# A nanobody against a Colwellia DUF5335 family protein

Target, a DUF5335 family protein (or one domain of it) from unclassified Colwellia: MTKYEIEPFNWQYLLNQLSIELENKTIHVEIIGESIGDLFKARDMTLIELIYDNKKDTVKIVCDHLVHLIKSPLTISFQQDQGVMNAIEILDDNVKKNVVKFKDPFLVPRP

Starting nanobody: EVQLVESGGGLVQAGGSLRLSCVASGIISVFNPLAWYRQPPGNERDWVATISVFETDYADSVKGRFTVSRDNAKNTLYLQMNSLEPEDTATYYCWDARRQIWGQGTLVTVSS

The predicted pose of the binder on its target:
Amino acid sequence: MTKYEIEPFNWQYLLNQLSIELENKTIHVEIIGESIGDLFKARDMTLIELIYDNKKDTVKIVCDHLVHLIKSPLTISFQQDQGVMNAIEILDDNVKKNVVKFKDPFLVPRP
Amino acid sequence: EVQLVESGGGLVQAGGSLRLSCVASGIISVFNPLAWYRQPPGNERDWVATISVFETDYADSVKGRFTVSRDNAKNTLYLQMNSLEPEDTATYYCWDARRQIWGQGTLVTVSS
Repeated sequence: MTKYEIEPFNWQYLLNQLSIELENKTIHVEIIGESIGDLFKARDMTLIELIYDNKKDTVKIVCDHLVHLIKSPLTISFQQDQGVMNAIEILDDNVKKNVVKFKDPFLVPRP
Repeated sequence: EVQLVESGGGLVQAGGSLRLSCVASGIISVFNPLAWYRQPPGNERDWVATISVFETDYADSVKGRFTVSRDNAKNTLYLQMNSLEPEDTATYYCWDARRQIWGQGTLVTVSS
């Protein structure tokens, strides 16, 4: 498993592109505390919108049964395993890991 | 249906430079890696370079001489080739990994 931390100047662009890739796809949302483990899980959500609002410094995740706002994100990282993009991780200002897992990961094949 | 069209090939002297272009007829996801391959006369296609959303990668034979880049607004993949050598003579193809399609190729001939 490889994590790719993306530069803050690319957050808006790359999250917008990811939102297009995952439109109406099934995702899972987990929030993991540094010392406590799983704080929240929502499974089998249909993604409507995933954006970074640079004016409000906020990641917004809109699903069919959930709206999740992550204010002042510290890092945003893409997770890849063996040529498959399967999740993003957003570390918030309370050092919680907000993980969005893709039920149907998408291929990032190599030649 | 997406089509890939390469251009920019030609005859160049050793030590020279060329820039190849590959234009796609439709939008290609930023998460869809694109690649350059080349086929020397009478040989199989060899991988040259790949550009993905997070990184670029090159065959050892071209590292430091070739640079792959991508302009998503123009649906165009580029290959800047510097310090060309006679062994770089080949037909160059672009490759869309998700669709598994090739362009028609552009011929590069490097004379000594």

The target site includes a helical face (Y13 to L22), strand residues such as Y4, F78 and M85, and a terminal loop (D104 to P111). The binder initially sets CDR1 against the helix, CDR2 against the strands and loop, and CDR3 between helix and loop. Numbering is sequential along each chain, without an antibody scheme.

All structures and binding outcomes here are computational predictions, not assay results. Each step alters the running best and is compared with it.

## The strands and the terminal loop

Q: If you try F54L and E55W in the starting binder, what do you anticipate for binding?

A: Essentially no predicted change, so the starting design stays. In CDR2, the smaller L54 keeps target Y4 and F78 but loses I6 and M85. W55 trades a salt bridge with target R110 for packing against Y4 and R110, which may offset the losses.

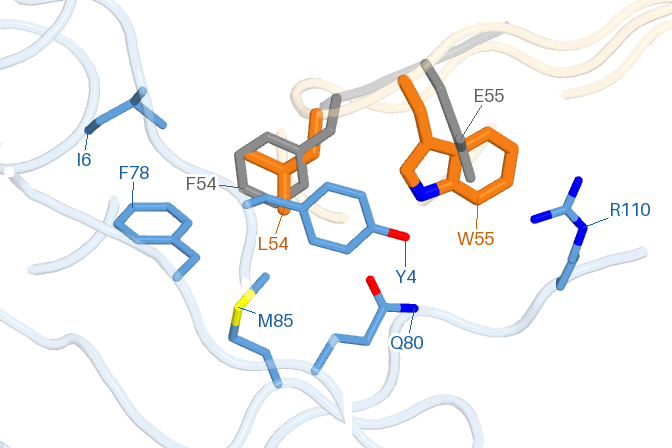
F54L and E55W near target Y4, F78 and R110, with old side chains gray, new ones orange and target residues blue. Dashes in these pictures mark polar contacts in a single prediction; only those that persist from model to model count as bonds in the text.

Q: By your best estimate, do D57E and R98L strengthen, weaken or preserve binding?

A: They weaken it greatly, by this estimate, and are dropped. No reliable complex emerges. Binder D57 had paired with target R110, and CDR3's R98 with target E21 and the L107 backbone. Glutamate keeps its charge while leucine offers no polar bonds, making R98L the likelier, though unproven, cause.

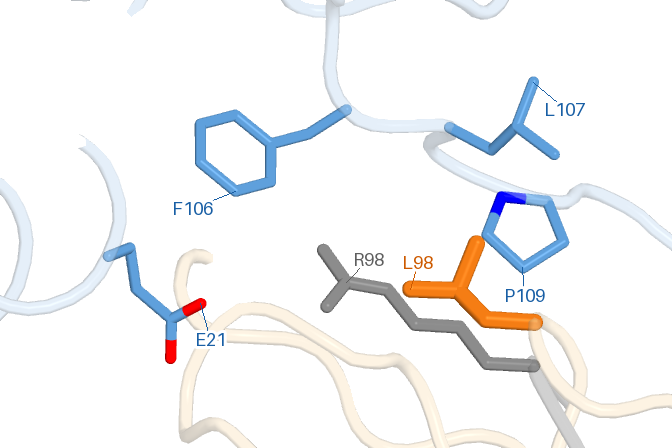
R98L near target E21, F106 and L107.

Q: What happens to binding when the binder carries S29T and T50Y?

A: Binding probably improves, and this becomes the running best. In CDR1, T29 keeps the hydrogen bond to target E21 and adds packing on Q17, I20 and E21. In CDR2, T50 touched only target P111, whereas Y50 spans P109 to P111 and hydrogen-bonds to the P109 backbone. Either wider contact could explain the gain.

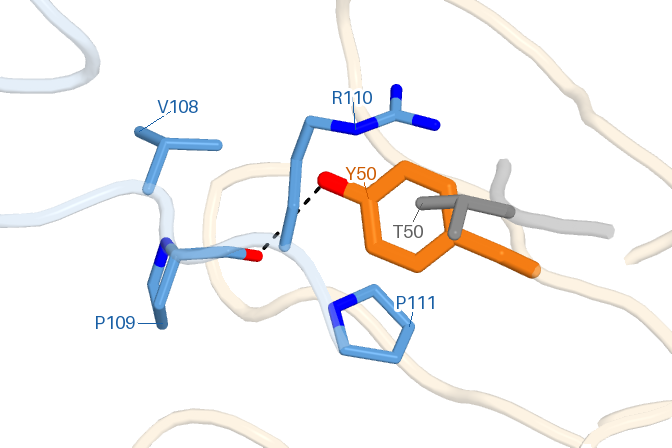
T50Y beside target V108 to P111.

Q: Do P33W and A97P reduce predicted affinity?

A: Yes, it seems to fall sharply, and neither is kept. CDR1's W33 retains target P109 but loses V108, while CDR3's P97 presses closer to P109. Binder Y50 loses its backbone hydrogen bond and its contact with target R110. The bulkier residues may unseat the target's loop.

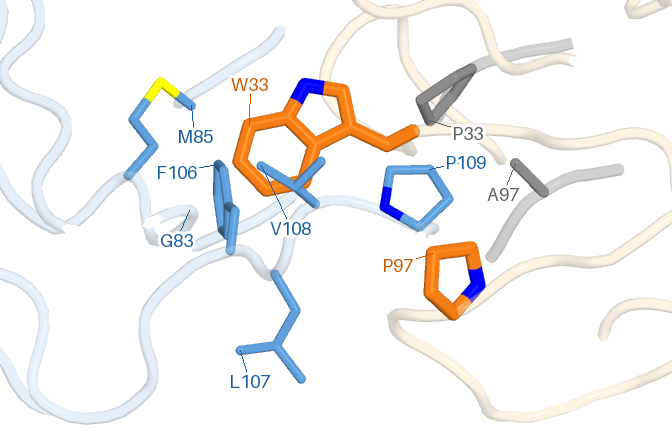
P33W and A97P near target V108 and P109.

Q: What is the net effect of giving the running best Y50N and E55D?

A: A large predicted loss, so both are discarded. The model finds no dependable placement. Asparagine removes the ring lying along target P109 to P111, and the shorter aspartate may struggle to reach target R110.

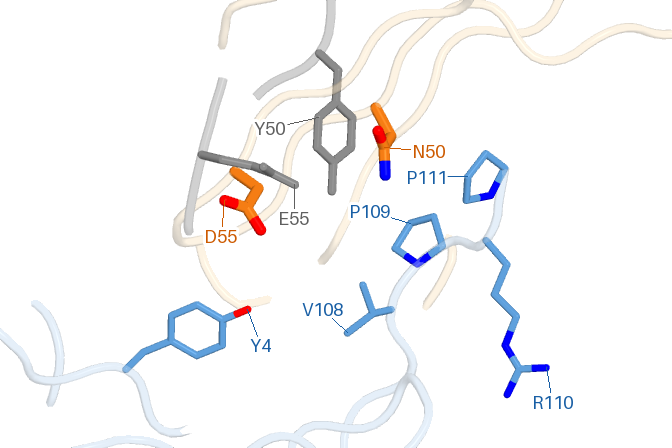
Y50N and E55D near target P109, R110 and P111.

## The helical face and its surroundings

Q: Are F31L and W95F bad news for binding?

A: No, predicted binding rises, and this is the new running best. CDR1's L31 keeps target Q17, L18, F78 and F106 while giving up E21 and M85. In CDR3, W95 touched target P111, whereas F95 meets P109. The binder shifts: its A35 now touches P109, and framework W47 takes over the hydrogen bond to that residue's backbone from Y50. The smaller side chains may allow better seating.

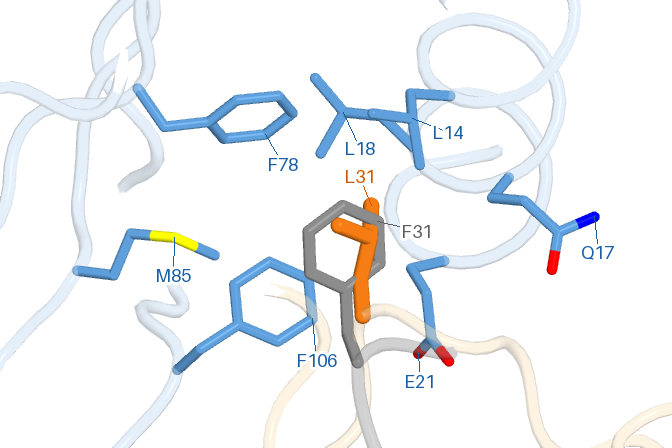
F31L among target Q17, L18, F78 and F106.

Q: What would you anticipate from T29S and Y50F?

A: A predicted improvement, and both are carried forward. The restored S29 hydrogen-bonds to target Q17 instead of E21 and loses I20. F50 covers target V108 to R110 just as Y50 did, suggesting that the hydroxyl is dispensable after the shift. Binder E55 also gains a hydrogen bond to target Q80 and a salt bridge with R110.

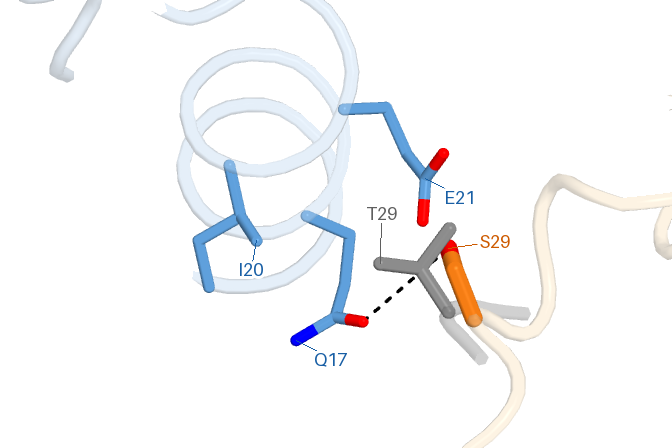
T29S beside target Q17, I20 and E21.

Q: Would you estimate that N32R and R98K strengthen, weaken or preserve binding?

A: They weaken it substantially in the model, so the running best stands. Binder R98 had bridged target E21 and D104, hydrogen-bonded to the backbone of E21, D104 and P105, and rested on F106. K98 merely grazes E21. CDR1's position 32 goes from faint contact to a salt bridge with E21, apparently too little compensation. Lysine's charge probably cannot replace arginine's broad hydrogen-bonding group.

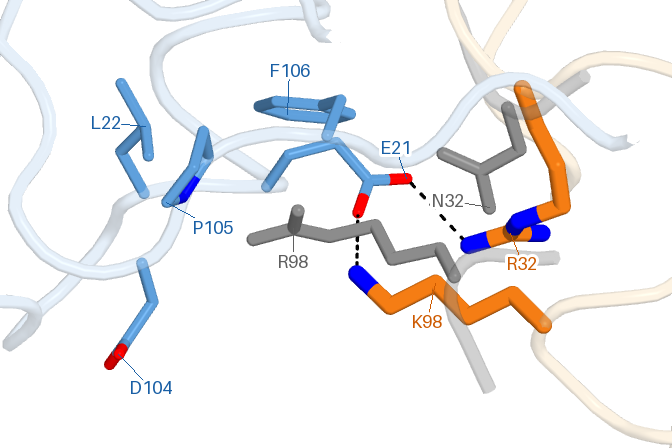
R98K and N32R near target E21, D104 and F106.

## The strand patch, Y13 and the loop

Q: What happens to binding with F54L and E55Q?

A: It probably deteriorates severely, with no credible complex, and the pair is dropped. Binder F54 had covered target Y4, I6, F78 and M85, while E55 bonded to Y4, Q80 and R110. L54 was tolerated earlier alongside W55, so perhaps glutamine supplies neither glutamate's charge nor tryptophan's compensating surface.

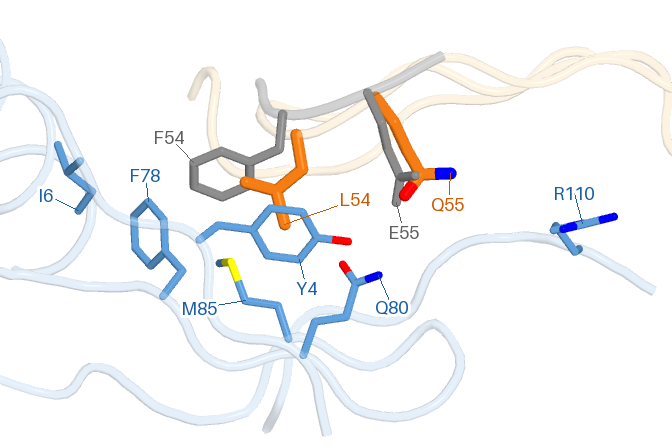
F54L and E55Q near target Y4, F78, Q80 and R110.

Q: Do V30I and F50T reduce predicted affinity?

A: No, it seems steady, and the running best is unchanged. CDR1's I30 touches target Y13 as valine did. T50 gives up target V108 and R110 but hydrogen-bonds to the P109 backbone, while binder W47 loses that bond and E55 loses its salt bridge. The contacts do not readily explain the even result.

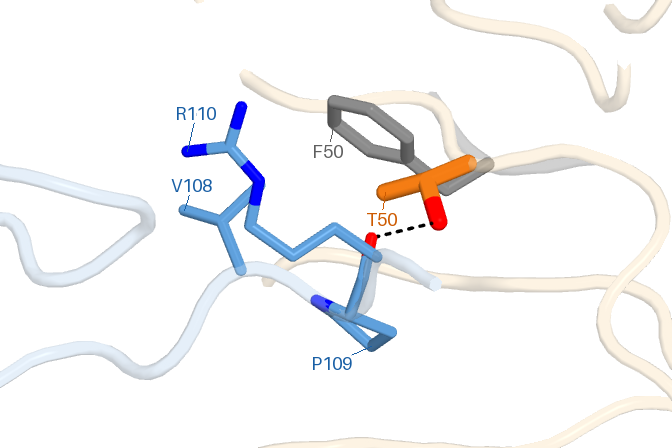
F50T beside target V108, P109 and R110.

Q: What is the net effect of V30L and F50W?

A: A heavy predicted loss, and neither is retained. The binder has no trustworthy placement. Leucine changes the shape facing target Y13, and tryptophan may be too large against target V108 to R110, but their effects cannot be separated.

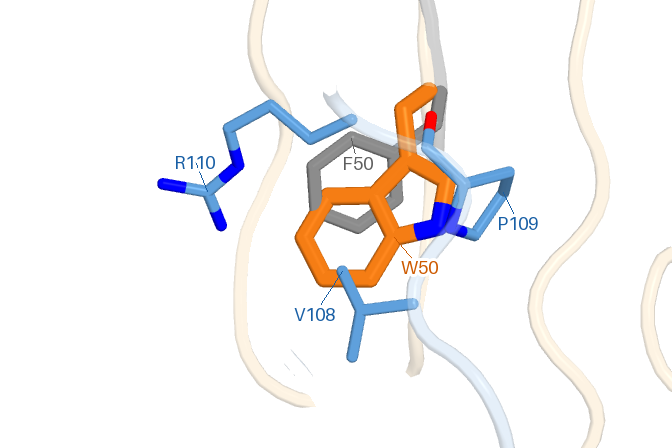
F50W laid onto the earlier design's pose, beside target V108 to R110.

## The helix and the acidic residues

Q: Are V53M and R98N bad news for binding?

A: Yes, predicted binding suffers badly, so both are set aside. In CDR2, M53 packs against target L14, which valine only brushed. N98 keeps target F106 and bonds to the L107 backbone, but the salt bridges with E21 and D104 vanish. That loss plausibly outweighs the added packing.

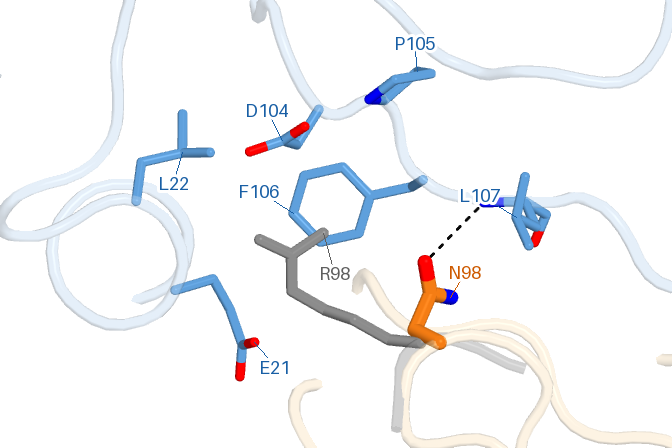
R98N near target E21, D104, F106 and L107.

Q: What outcome would you anticipate from V30F and V53T?

A: A steep predicted decline, with no convincing complex, and the running best remains. A ring at binder position 30 may crowd target Y13, while threonine puts a polar group near the hydrophobic target L14. The modest original contacts do little to explain so large a drop.

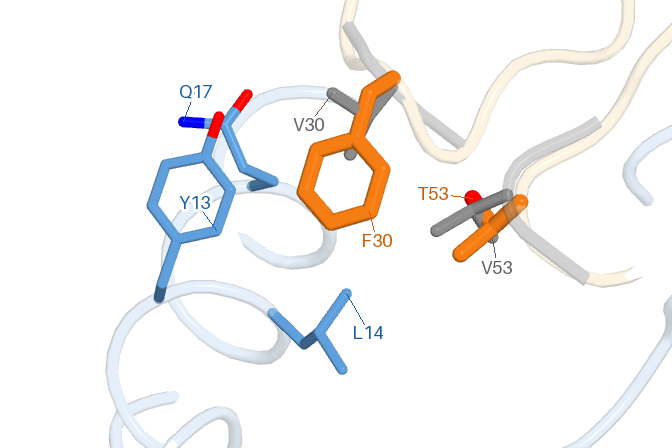
V30F and V53T near target Y13, L14 and Q17.

Q: Do you expect E55N and R98Y to strengthen, weaken or preserve binding?

A: They weaken it greatly, by this estimate, and are not kept. No placement is reliable. The replacements remove the binder's negative charge facing target R110 and its positive charge facing E21 and D104, probably dismantling polar links on both sides of the site.

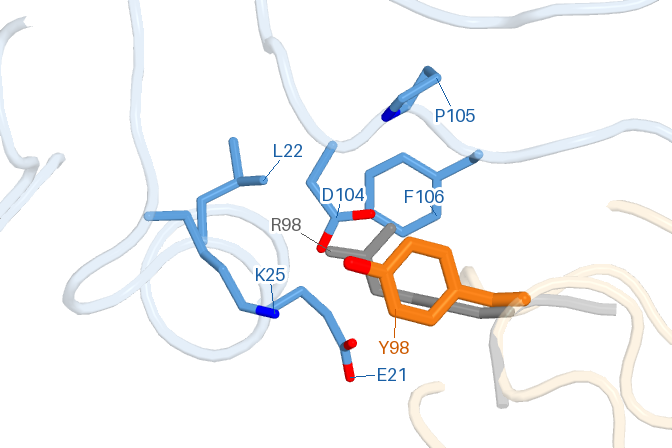
R98Y laid onto the earlier design's pose, near target E21, D104 and F106.

## CDR1 and position 50

Q: What happens to binding with S29G and V30I?

A: It probably worsens drastically, leaving no dependable complex, so the pair is discarded. Glycine removes the side chain that bonded to target Q17 and touched E21, and may loosen CDR1. Because I30 was tolerated alongside T50, suspicion falls more on G29.

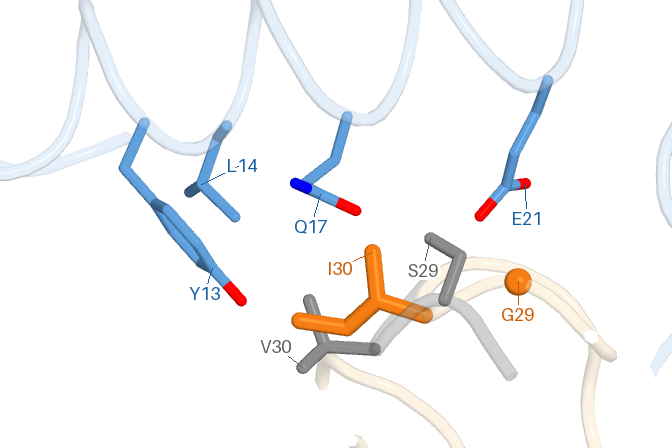
V30I and S29G near target Y13, Q17 and E21.

Q: Do P33K and F50L reduce predicted affinity?

A: Yes, it seems to drop steeply, and the running best holds. The model cannot place the binder with confidence. Both original residues lay against target P109. Lysine puts a flexible, charged chain at this nonpolar contact, which may matter more than losing the ring at position 50, where threonine has been tolerated.

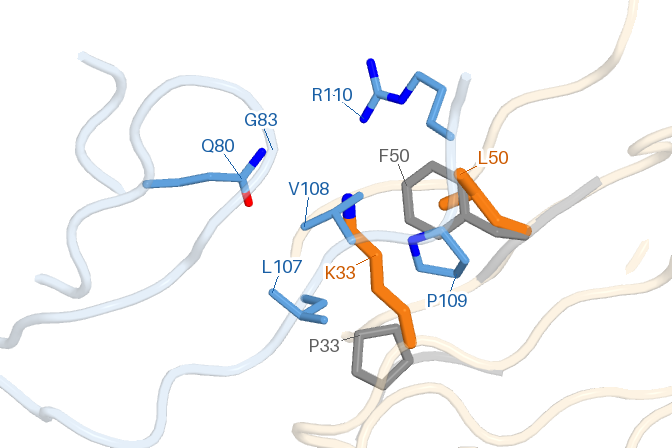
F50L and P33K laid onto the earlier design's pose, near target V108 to R110.

Q: What is the net effect of L31F and F50T?

A: A large predicted loss, with no credible complex, and neither is adopted. Binder L31 had nestled among target L18, F78 and F106, and F50 had lain along the loop. Since T50 was tolerated with L31 and I30, the larger F31 may fit poorly here. The variant is also the starting design plus W95F, suggesting that W95F alone does not account for the gains.

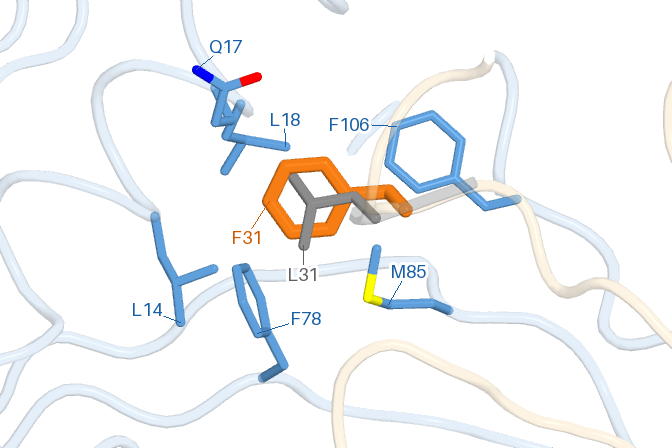
L31F among target Q17, L18, F78 and F106.

## What this target wants from a binder

The overall best comes from the T29S and Y50F step. It differs from the start by F31L, T50F and W95F, has a confidently modelled interface and is predicted to bind far better.

Final sequence: EVQLVESGGGLVQAGGSLRLSCVASGIISVLNPLAWYRQPPGNERDWVAFISVFETDYADSVKGRFTVSRDNAKNTLYLQMNSLEPEDTATYYCFDARRQIWGQGTLVTVSS

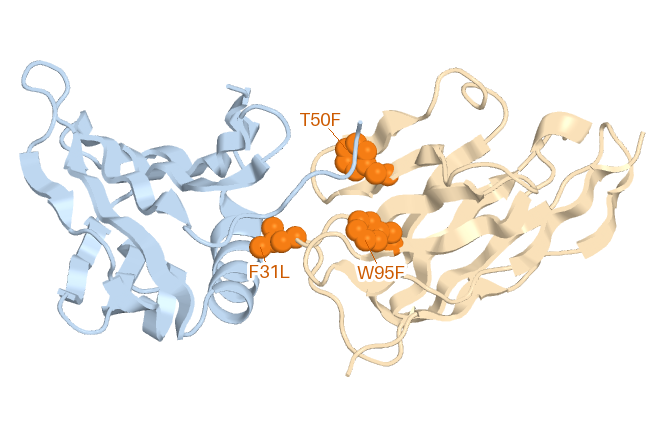
The final complex, with the target pale blue, the binder pale orange and side chains that differ from the start as orange spheres.

The predictions favor arginine at binder position 98, facing target E21 and D104. Every variant lacking it fares much worse, although each carries a second replacement. They also favor acidic E55 and D57 facing target R110, with tryptophan tolerated at 55 alongside L54.

For packing, they favor binder L31 against target L18, F78 and F106, F54 on the strand patch, and P33, F50, F95 and A97 around target P109. Tyrosine also suits position 50, while threonine there depends on context. At the helix, they favor a small hydroxyl side chain at binder position 29 and valine at 30.

Judging from paired replacements, the predictions argue against glycine at binder position 29, leucine or phenylalanine at 30, large residues at 33, tryptophan at 50, and aspartate, asparagine or glutamine at 55. Above all, they favor keeping R98's polar network over adding a new contact elsewhere at its expense.